The target is the bacterial putative septation protein SpoVG.

Target sequence: MEITDVRVRKLTNTGKMRALVSVTLDDAFVVHDIKVIEGEKGLFIAMPSRKASDGIFRDIAHPINTETRNIMQKLILDSYIKSLDEPDDVVTSSKEAEKVEVLV

Starting antibody Fv, numbered sequentially along each chain: VH: EVQLVESGGGLVQPGGSLRLSCAASGFNIIYVYIHWVRQAPGKGLEWIGEIDADKGTANVHEKFKDRFTISVDKAKNSAYLQMNSLRAEDTAVYYCTRTYKYVPPYLQRTVWGQGTLVTVSS VL: DIQLTQSPSSLSASVGDRVTITCRASESIIDDGDNYLQWYQQKPGKAPKLLIYAASILQSGVPSRFSGSGSGTDFTLTISSLQPEDFATYYCQQFYSPWTFGQGTKLEIK

Computed backbone of the complex, before any changes:
């Protein structure tokens, strides 16, 4: 399994959540709504989740081992850092800087 | 193009004051710490202090706290070094540089300006 | 303040030589497996240029003859085959605490 694209949308004025991220796997499958979050020990990623009927949030998609989580986090955080050198209203792509007008 | 440009250096008499500017372009200053570093002629690098450009909170080294102040103007995407009671030993090239906030060391990279010369001489 | 001591303070070497510069921190600058150490190259009249971050990661655009190693308190910068353009002063820098720099190592090419 190879991460073939990372797309970053920076967020402003949303507290601890710094970005929304989409990750493409093997040029074939995308996971949306991965979050870059400011924590006590620095930035970390959170997988997309859904609130279940019992009120608990559960991940819709997640890495199943520590090696995969670490690789994913490193690539996503690197892409987030690169996005800081772009305008705040641009979605950035790890394949190539891509300027897209985003209506949010 | 990520760039930092220092300005405001020049010749000043001992006891005088000078304000240096660090203008950032190609990124929003609120994402970073801005650091000031100086280098006396023929000498090594000396850290003066840093500022969180979003919060406006500065940390100036004890050596300089009584004479130097670091500030930021977010609207101008710029940081400043106010230097008071200048002495001959403050003669140096003054650099600004940035670091990202909240990142681990394996993602921490710096960008430097080209520096501005301050000469303190009677 | 965490003191960084570089060795040697200066050295002279020939093109093609392997060059090693050491940096010793007065206290450990590692946290959660990450070393808070960077290496810089500075040529006369120029700003410092980042070579190595996290003790061992090569900055983009830096030639592969440069490498960094070490952990905790003892760090090494190596140039595997010295080139004429490598004439410069080299600094280590820590950011585990308020920044400090090593005193510098001036590399002269014979």
């Amino acid at each position: 399994m190879e991460i073939t694209d990372v797309r970053v949308r920076k967020l402003t004025n949303t507290g601890k959540m710094r970005a929304l991220v989409s990750v493409t796997l093997d040029d074939a499958f995308v996971v949306h709504d991965i979050k870059v979050i400011e924590g006590e020990k620095g930035l970390f990623i959170a997988m997309p989740s859904r609130k279940a009927s019992d009120g608990i949030f559960r991940d819709i998609a997640h890495p199943i081992n520590t090696e995969t989580r670490n690789i994913m986090q490193k690539l996503i955080l690197d892409s987030y850092i690169k996005s800081l050198d772009e305008p705040d209203d641009v979605v950035t792509s790890s394949k190539e800087a891509e300027k897209v007008e985003v209506l949010v | 193009e990520v760039q930092l440009v220092e300005s405001g250096g020049g010749l000043v008499q001992p006891g005088g004051s000078l304000r240096l500017s660090c203008a950032a372009s190609g990124f929003n200053i609120i994402y970073v710490y801005i650091h000031w570093v100086r280098q006396a002629p023929g000498k090594g690098l000396e850290w003066i202090g840093e500022i969180d450009a979003d919060k406006g909170t500065a940390n100036v080294h004890e050596k300089f706290k009584d004479r130097f102040t670091i500030s930021v103007d977010k609207a101008k995407n710029s940081a400043y070094l106010q230097m008071n009671s200048l002495r001959a030993e403050d003669t140096a090239v003054y650099y600004c540089t940035r670091t990202y906030k909240y990142v681990p060391p394996y993602l921490q990279r710096t960008v430097w300006g080209q520096g501005t010369l301050v000469t303190v001489s009677s | 303040d965490i003191q960084l001591t570089q060795s040697p303070s200066s050295l002279s070497a020939s093109v093609g030589d392997r060059v090693t510069i050491t940096c010793r921190a007065s206290e450990s600058i590692i946290d959660d497996g990450d070393n808070y150490l960077q290496w810089y190259q500075q040529k006369p009249g120029k700003a410092p240029k980042l070579l190595i971050y996290a003790a061992s990661i090569l900055q983009s655009g830096v030639p592969s003859r440069f490498s960094g190693s070490g952990s905790g308190t003892d760090f090494t910068l190596t140039i595997s085959s010295l080139q004429p353009e490598d004439f410069a002063t080299y600094y280590c820098q820590q950011f585990y605490s308020p920044w400090t720099f090593g005193q510098g190592t001036k590399l002269e090419i014979k």

Nothing here is measured; all structures and effects on binding are model predictions.

## Candidate 1

Heavy-chain F27L and Y106F alter a phenylalanine that grazes target L84 and D85 and a tyrosine that rests against target K74. The pair is classified by prediction as strongly affinity-reducing. No reliable complex emerges, so contacts cannot show which mutation is responsible, and the starting design remains the parent sequence.

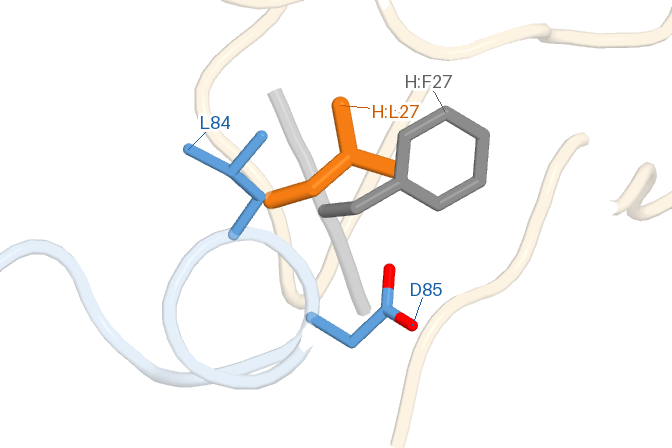
Heavy-chain F27L beside target L84 and D85, with the old side chain gray, the new one orange and target residues blue. In every panel, a dashed line is a polar contact in that particular model; the text goes by what most predictions agree on, which may be fewer bonds.

## Candidate 2

Heavy-chain Y100L replaces a CDR-H3 ring lying against I81 and L84 of the target helix. Benchmarked against the parent sequence, the variant ranks far lower for predicted binding. It has no dependable binding pose. Leucine is hydrophobic too, so tyrosine's reach, flat ring or hydroxyl probably matters.

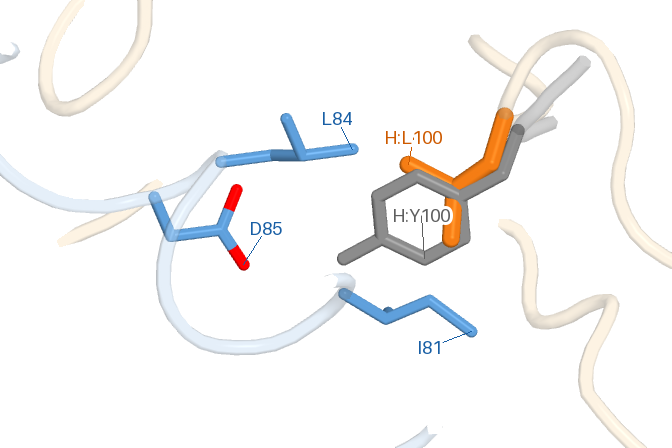
Heavy-chain Y100L with target I81, L84 and D85.

## Candidate 3

Heavy-chain Y102G and T110I both fall in CDR-H3. Y102 contacts target E38, G42 and L43, hydrogen-bonding to E38 and, backbone to backbone, to L43; T110 has no steady contact. The variant is predicted to engage the target more strongly than the parent sequence, and both mutations are kept.

G102 retains only the backbone bond, and I110 gains no contact. Heavy-chain R109 shifts its salt bridge from target D78 to D85 and meets I81, heavy-chain Y100 gains target D85, and heavy-chain Y31 loses target D88. Glycine may let the loop settle against the helix, although neither mutation is tested alone.

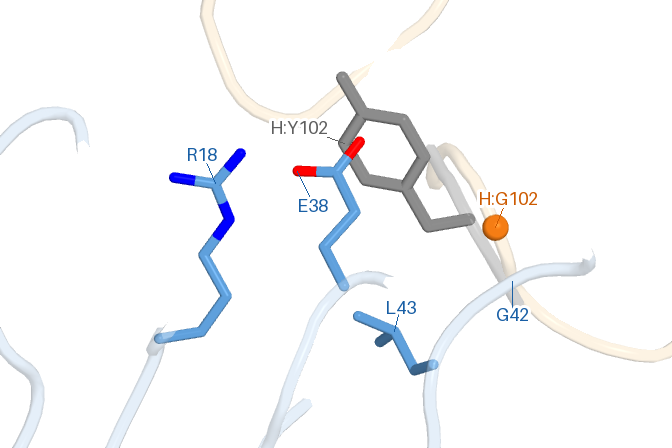
Heavy-chain Y102G with target R18, E38, G42 and L43.

## Candidate 4

Heavy-chain R109W replaces the CDR-H3 arginine that lies along target I81 and K82 and pairs with D85. After this mutation, predicted affinity is far lower. The binder cannot be placed with confidence. Tryptophan cannot form the salt bridge, and its rigid bulk may fit poorly.

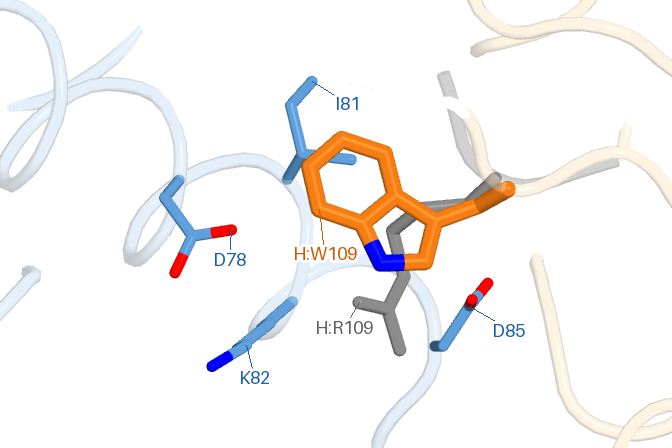
Heavy-chain R109W with target D78, I81, K82 and D85.

## Candidate 5

Heavy-chain N28T changes a CDR-H1 residue brushing target L84, while heavy-chain R109K changes the partner of target D85. If both were made, binding would be expected to suffer severely. No convincing complex results. Lysine keeps the positive charge, so arginine's geometry may matter, but N28T could also be responsible.

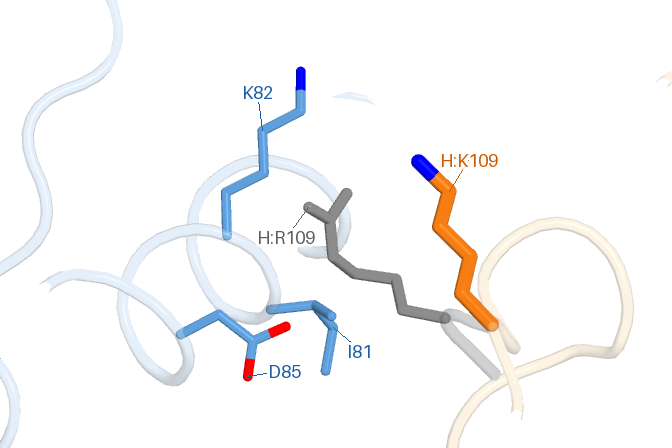
Heavy-chain R109K with target I81, K82 and D85.

## Candidate 6

Heavy-chain Y31L and R109F replace a CDR-H1 tyrosine touching target L84 and the arginine bridging to target D85. Should the binder carry both, its affinity is predicted to fall sharply. The pose is unresolved. Losing the charge pair is a plausible cause, though the two effects are not separated.

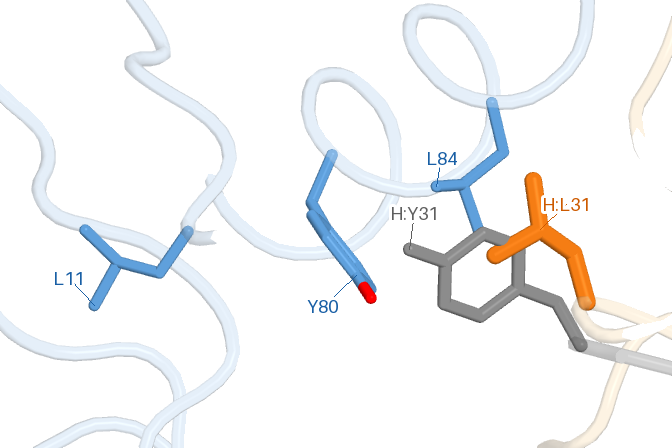
Heavy-chain Y31L, laid onto the earlier design's pose, with target L11, Y80 and L84.

## Candidate 7

Heavy-chain R109D reverses the charge facing target D85. Its computed classification is strongly affinity-reducing. No trustworthy contacts are available, but a short acidic side chain would probably repel D85 and cover less of target I81 and K82.

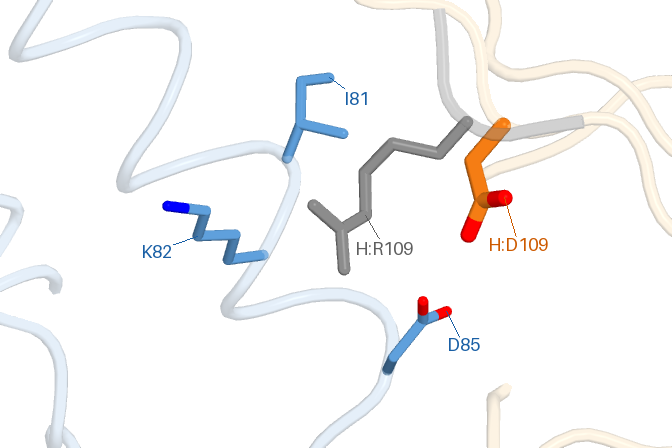
Heavy-chain R109D with target I81, K82 and D85.

## Candidate 8

Heavy-chain R109G removes the side chain spanning target I81, K82 and D85. Against the parent sequence, it ranks far lower for modelled binding. The complex is again uncertain. Since removal fails as tryptophan does, the likely common cause is loss of arginine's own interactions.

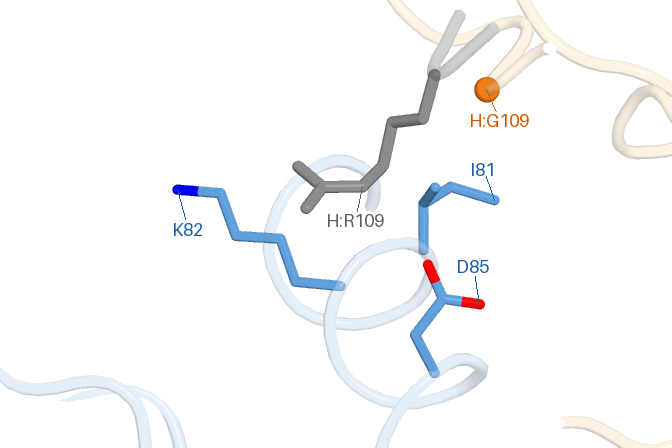
Heavy-chain R109G with target I81, K82 and D85.

## Candidate 9

Heavy-chain L107R puts a charge where a CDR-H3 leucine nestles against target L77 and D78. The variant is predicted to engage the target far less strongly than the parent sequence. No reliable pose is found. Despite the nearby acid, this site probably favors a compact, nonpolar side chain.

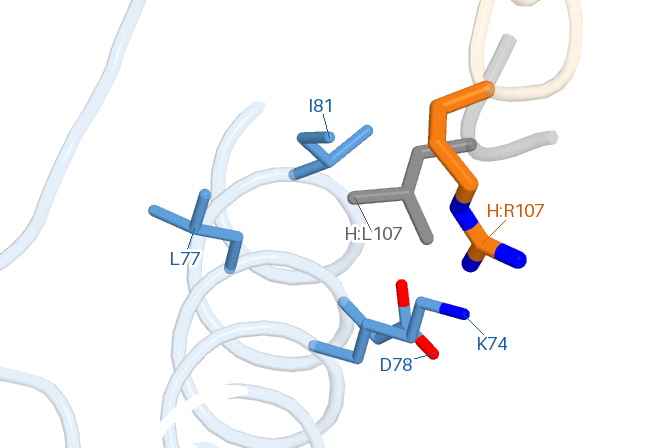
Heavy-chain L107R with target K74, L77, D78 and I81.

## Candidate 10

Heavy-chain F27P and L107V alter, respectively, a light touch on target L84 and D85 and the packing against target L77 and D78. After both mutations, computed affinity is far lower. The binding mode is undefined. Proline may distort CDR-H1, valine may be too short, or both.

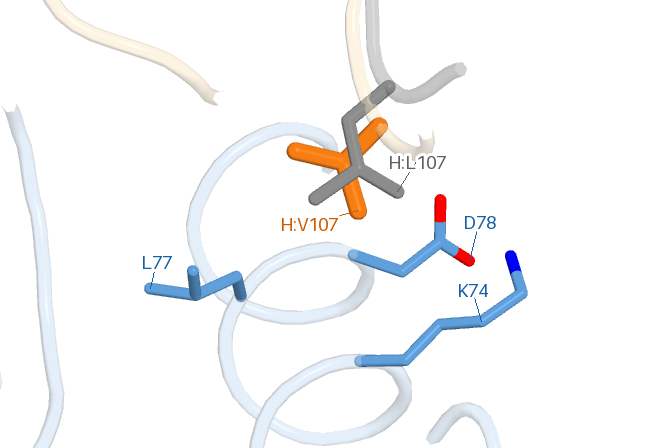
Heavy-chain L107V with target K74, L77 and D78.

## Candidate 11

Heavy-chain G102W returns a ring to a position whose only contact is the backbone bond to target L43. If it were made, binding would be compromised, according to the model. W102 keeps that bond, touches target E38 and G42 and hydrogen-bonds to E38, but heavy-chain R109 loses its bridge to target D85. That bridge is also absent with Y102, suggesting that bulk here buys local contacts at the expense of fit along the helix.

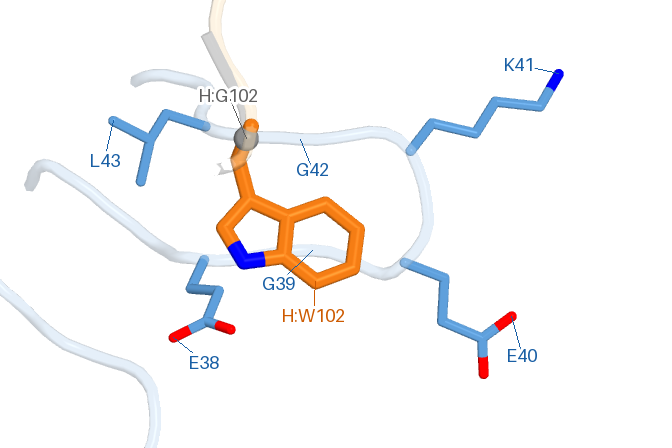
Heavy-chain G102W with target residues E38 through L43.

## Candidate 12

Heavy-chain K101R exchanges a CDR-H3 lysine that only skims target L43. Should the binder carry it, affinity is expected to rise, and the mutation joins the parent sequence. R101 lies against target E38 and forms a salt bridge with it. Arginine's longer reach and broad charged tip apparently outweigh its proximity to the positive target R18.

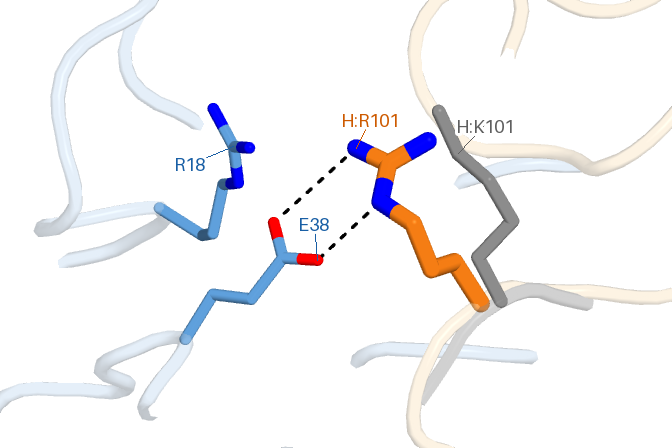
Heavy-chain K101R with target R18 and E38.

## Candidate 13

Heavy-chain Y106F removes the hydroxyl from the ring resting on target K74. The predicted classification is roughly affinity-neutral, and the mutation is not retained. F106 keeps the contact, so the hydroxyl seems dispensable. This points toward heavy-chain F27L as the liability in candidate 1, although the background differs.

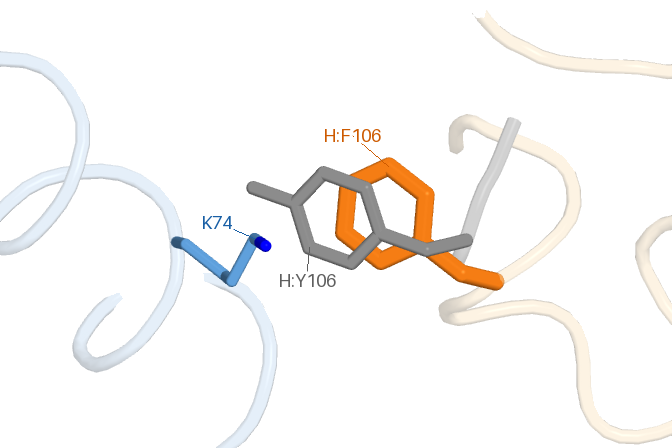
Heavy-chain Y106F with target K74.

## Candidate 14

Light-chain F95S changes a CDR-L3 residue with no persistent target contact. Benchmarked against the parent sequence, the variant ranks higher for predicted binding and is carried forward. S95 makes no steady contact either, so contacts do not explain the gain.

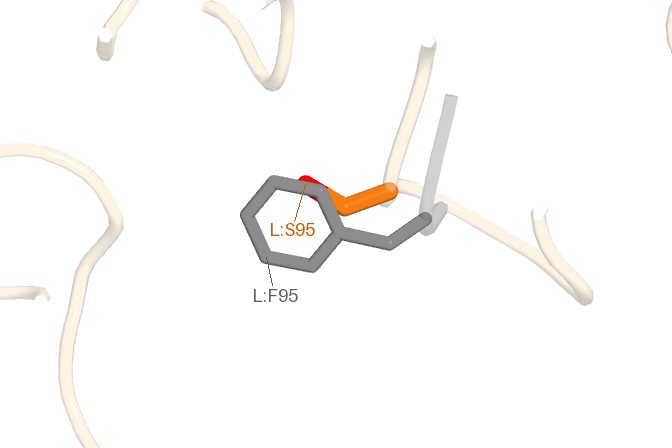
Light-chain F95S, with no target residue close enough to be drawn.

## Candidate 15

Heavy-chain Y100S is combined with the heavy-chain reversion R101K. Y100 covers target I81, L84 and D85 and hydrogen-bonds to D85 and the L84 backbone, while R101 pairs with target E38. The variant is modelled to engage the target less strongly than the parent sequence.

S100 keeps only target I81, and K101 merely brushes target L43 and I81. Heavy-chain Y31 trades target R18 for packing and a hydrogen bond with D88. Both the reduced helix coverage and the lost salt bridge may contribute.

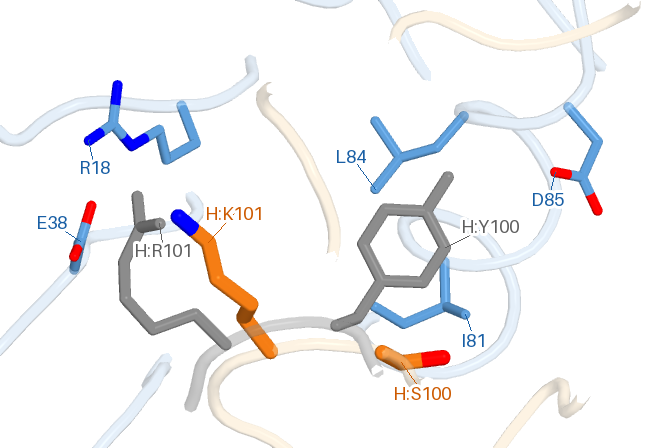
Heavy-chain Y100S and R101K with target R18, E38, I81, L84 and D85.

## Candidate 16

Heavy-chain Y106E substitutes an acid for the CDR-H3 ring against target K74. After this mutation, predicted affinity is higher, and the variant becomes the parent sequence. E106 preserves the packing and adds a salt bridge to K74, which heavy-chain L107 now also touches. Charge pairing probably supplies what neither tyrosine nor phenylalanine can.

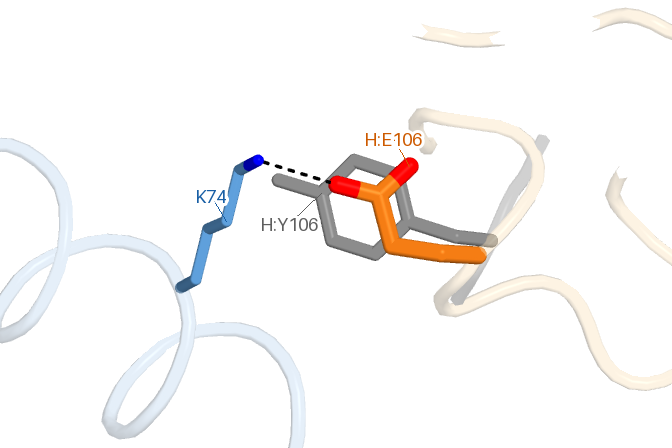
Heavy-chain Y106E with target K74.

## Candidate 17

Heavy-chain Y31D replaces a ring touching target R18 and L84, and light-chain D34E changes a CDR-L1 residue without steady contact. If both were made, predicted binding would be compromised, so neither is kept. D31 holds L84 but loses R18, which pairs with heavy-chain D54; light-chain E34 gains no contact. The new bridge may not compensate for the lost ring, though D34E could contribute.

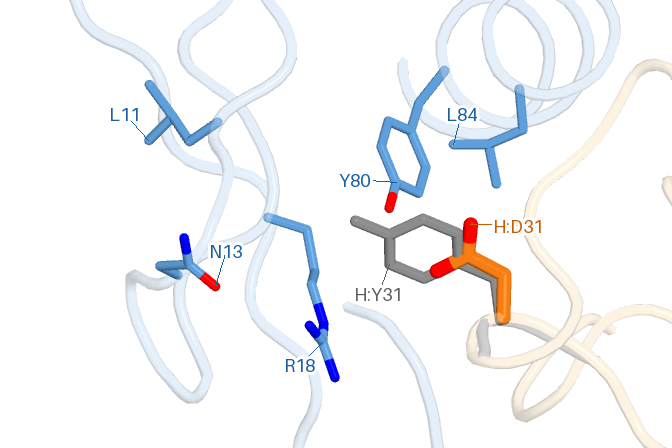
Heavy-chain Y31D with target L11, N13, R18, Y80 and L84.

## Final design

The best design is candidate 16, which carries heavy-chain K101R, Y102G, Y106E and T110I and light-chain F95S. Its predicted binding is far better than that of the start, and its interface is modelled with confidence.

Final sequence: VH: EVQLVESGGGLVQPGGSLRLSCAASGFNIIYVYIHWVRQAPGKGLEWIGEIDADKGTANVHEKFKDRFTISVDKAKNSAYLQMNSLRAEDTAVYYCTRTYRGVPPELQRIVWGQGTLVTVSS VL: DIQLTQSPSSLSASVGDRVTITCRASESIIDDGDNYLQWYQQKPGKAPKLLIYAASILQSGVPSRFSGSGSGTDFTLTISSLQPEDFATYYCQQSYSPWTFGQGTKLEIK

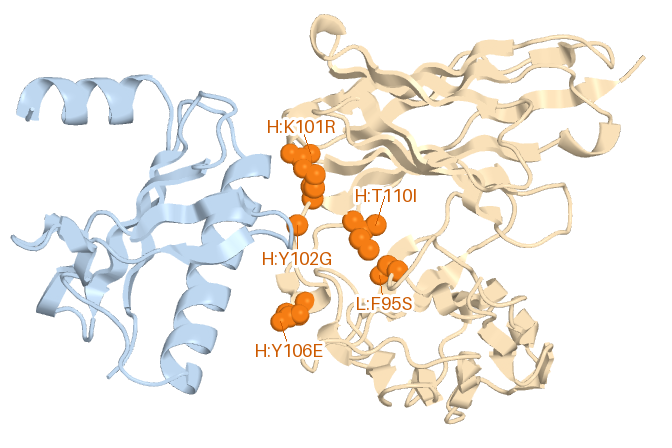
The final complex, with the target pale blue, the binder pale orange and side chains that differ from the start as orange spheres.

The predictions favor a heavy-chain CDR-H3 that covers the target helix from K74 to D85 with hydrophobic packing flanked by charge pairs. Aromatic heavy-chain Y100 covers target I81 and L84, and aliphatic heavy-chain V103 and L107 meet target I81 and L77. An acid at heavy-chain 106 pairs with target K74, while heavy-chain R109 and the untested R98 pair with target D85. On the target strands, the preference is for arginine at heavy-chain 101, reaching target E38, and glycine at 102, bonding through its backbone to target L43.

The predictions argue against replacing heavy-chain R109, shrinking Y100, putting a positive charge at 107 or adding bulk at 102. Keeping the rings of heavy-chain F27 and Y31 also appears favorable, though that evidence comes only from paired mutations.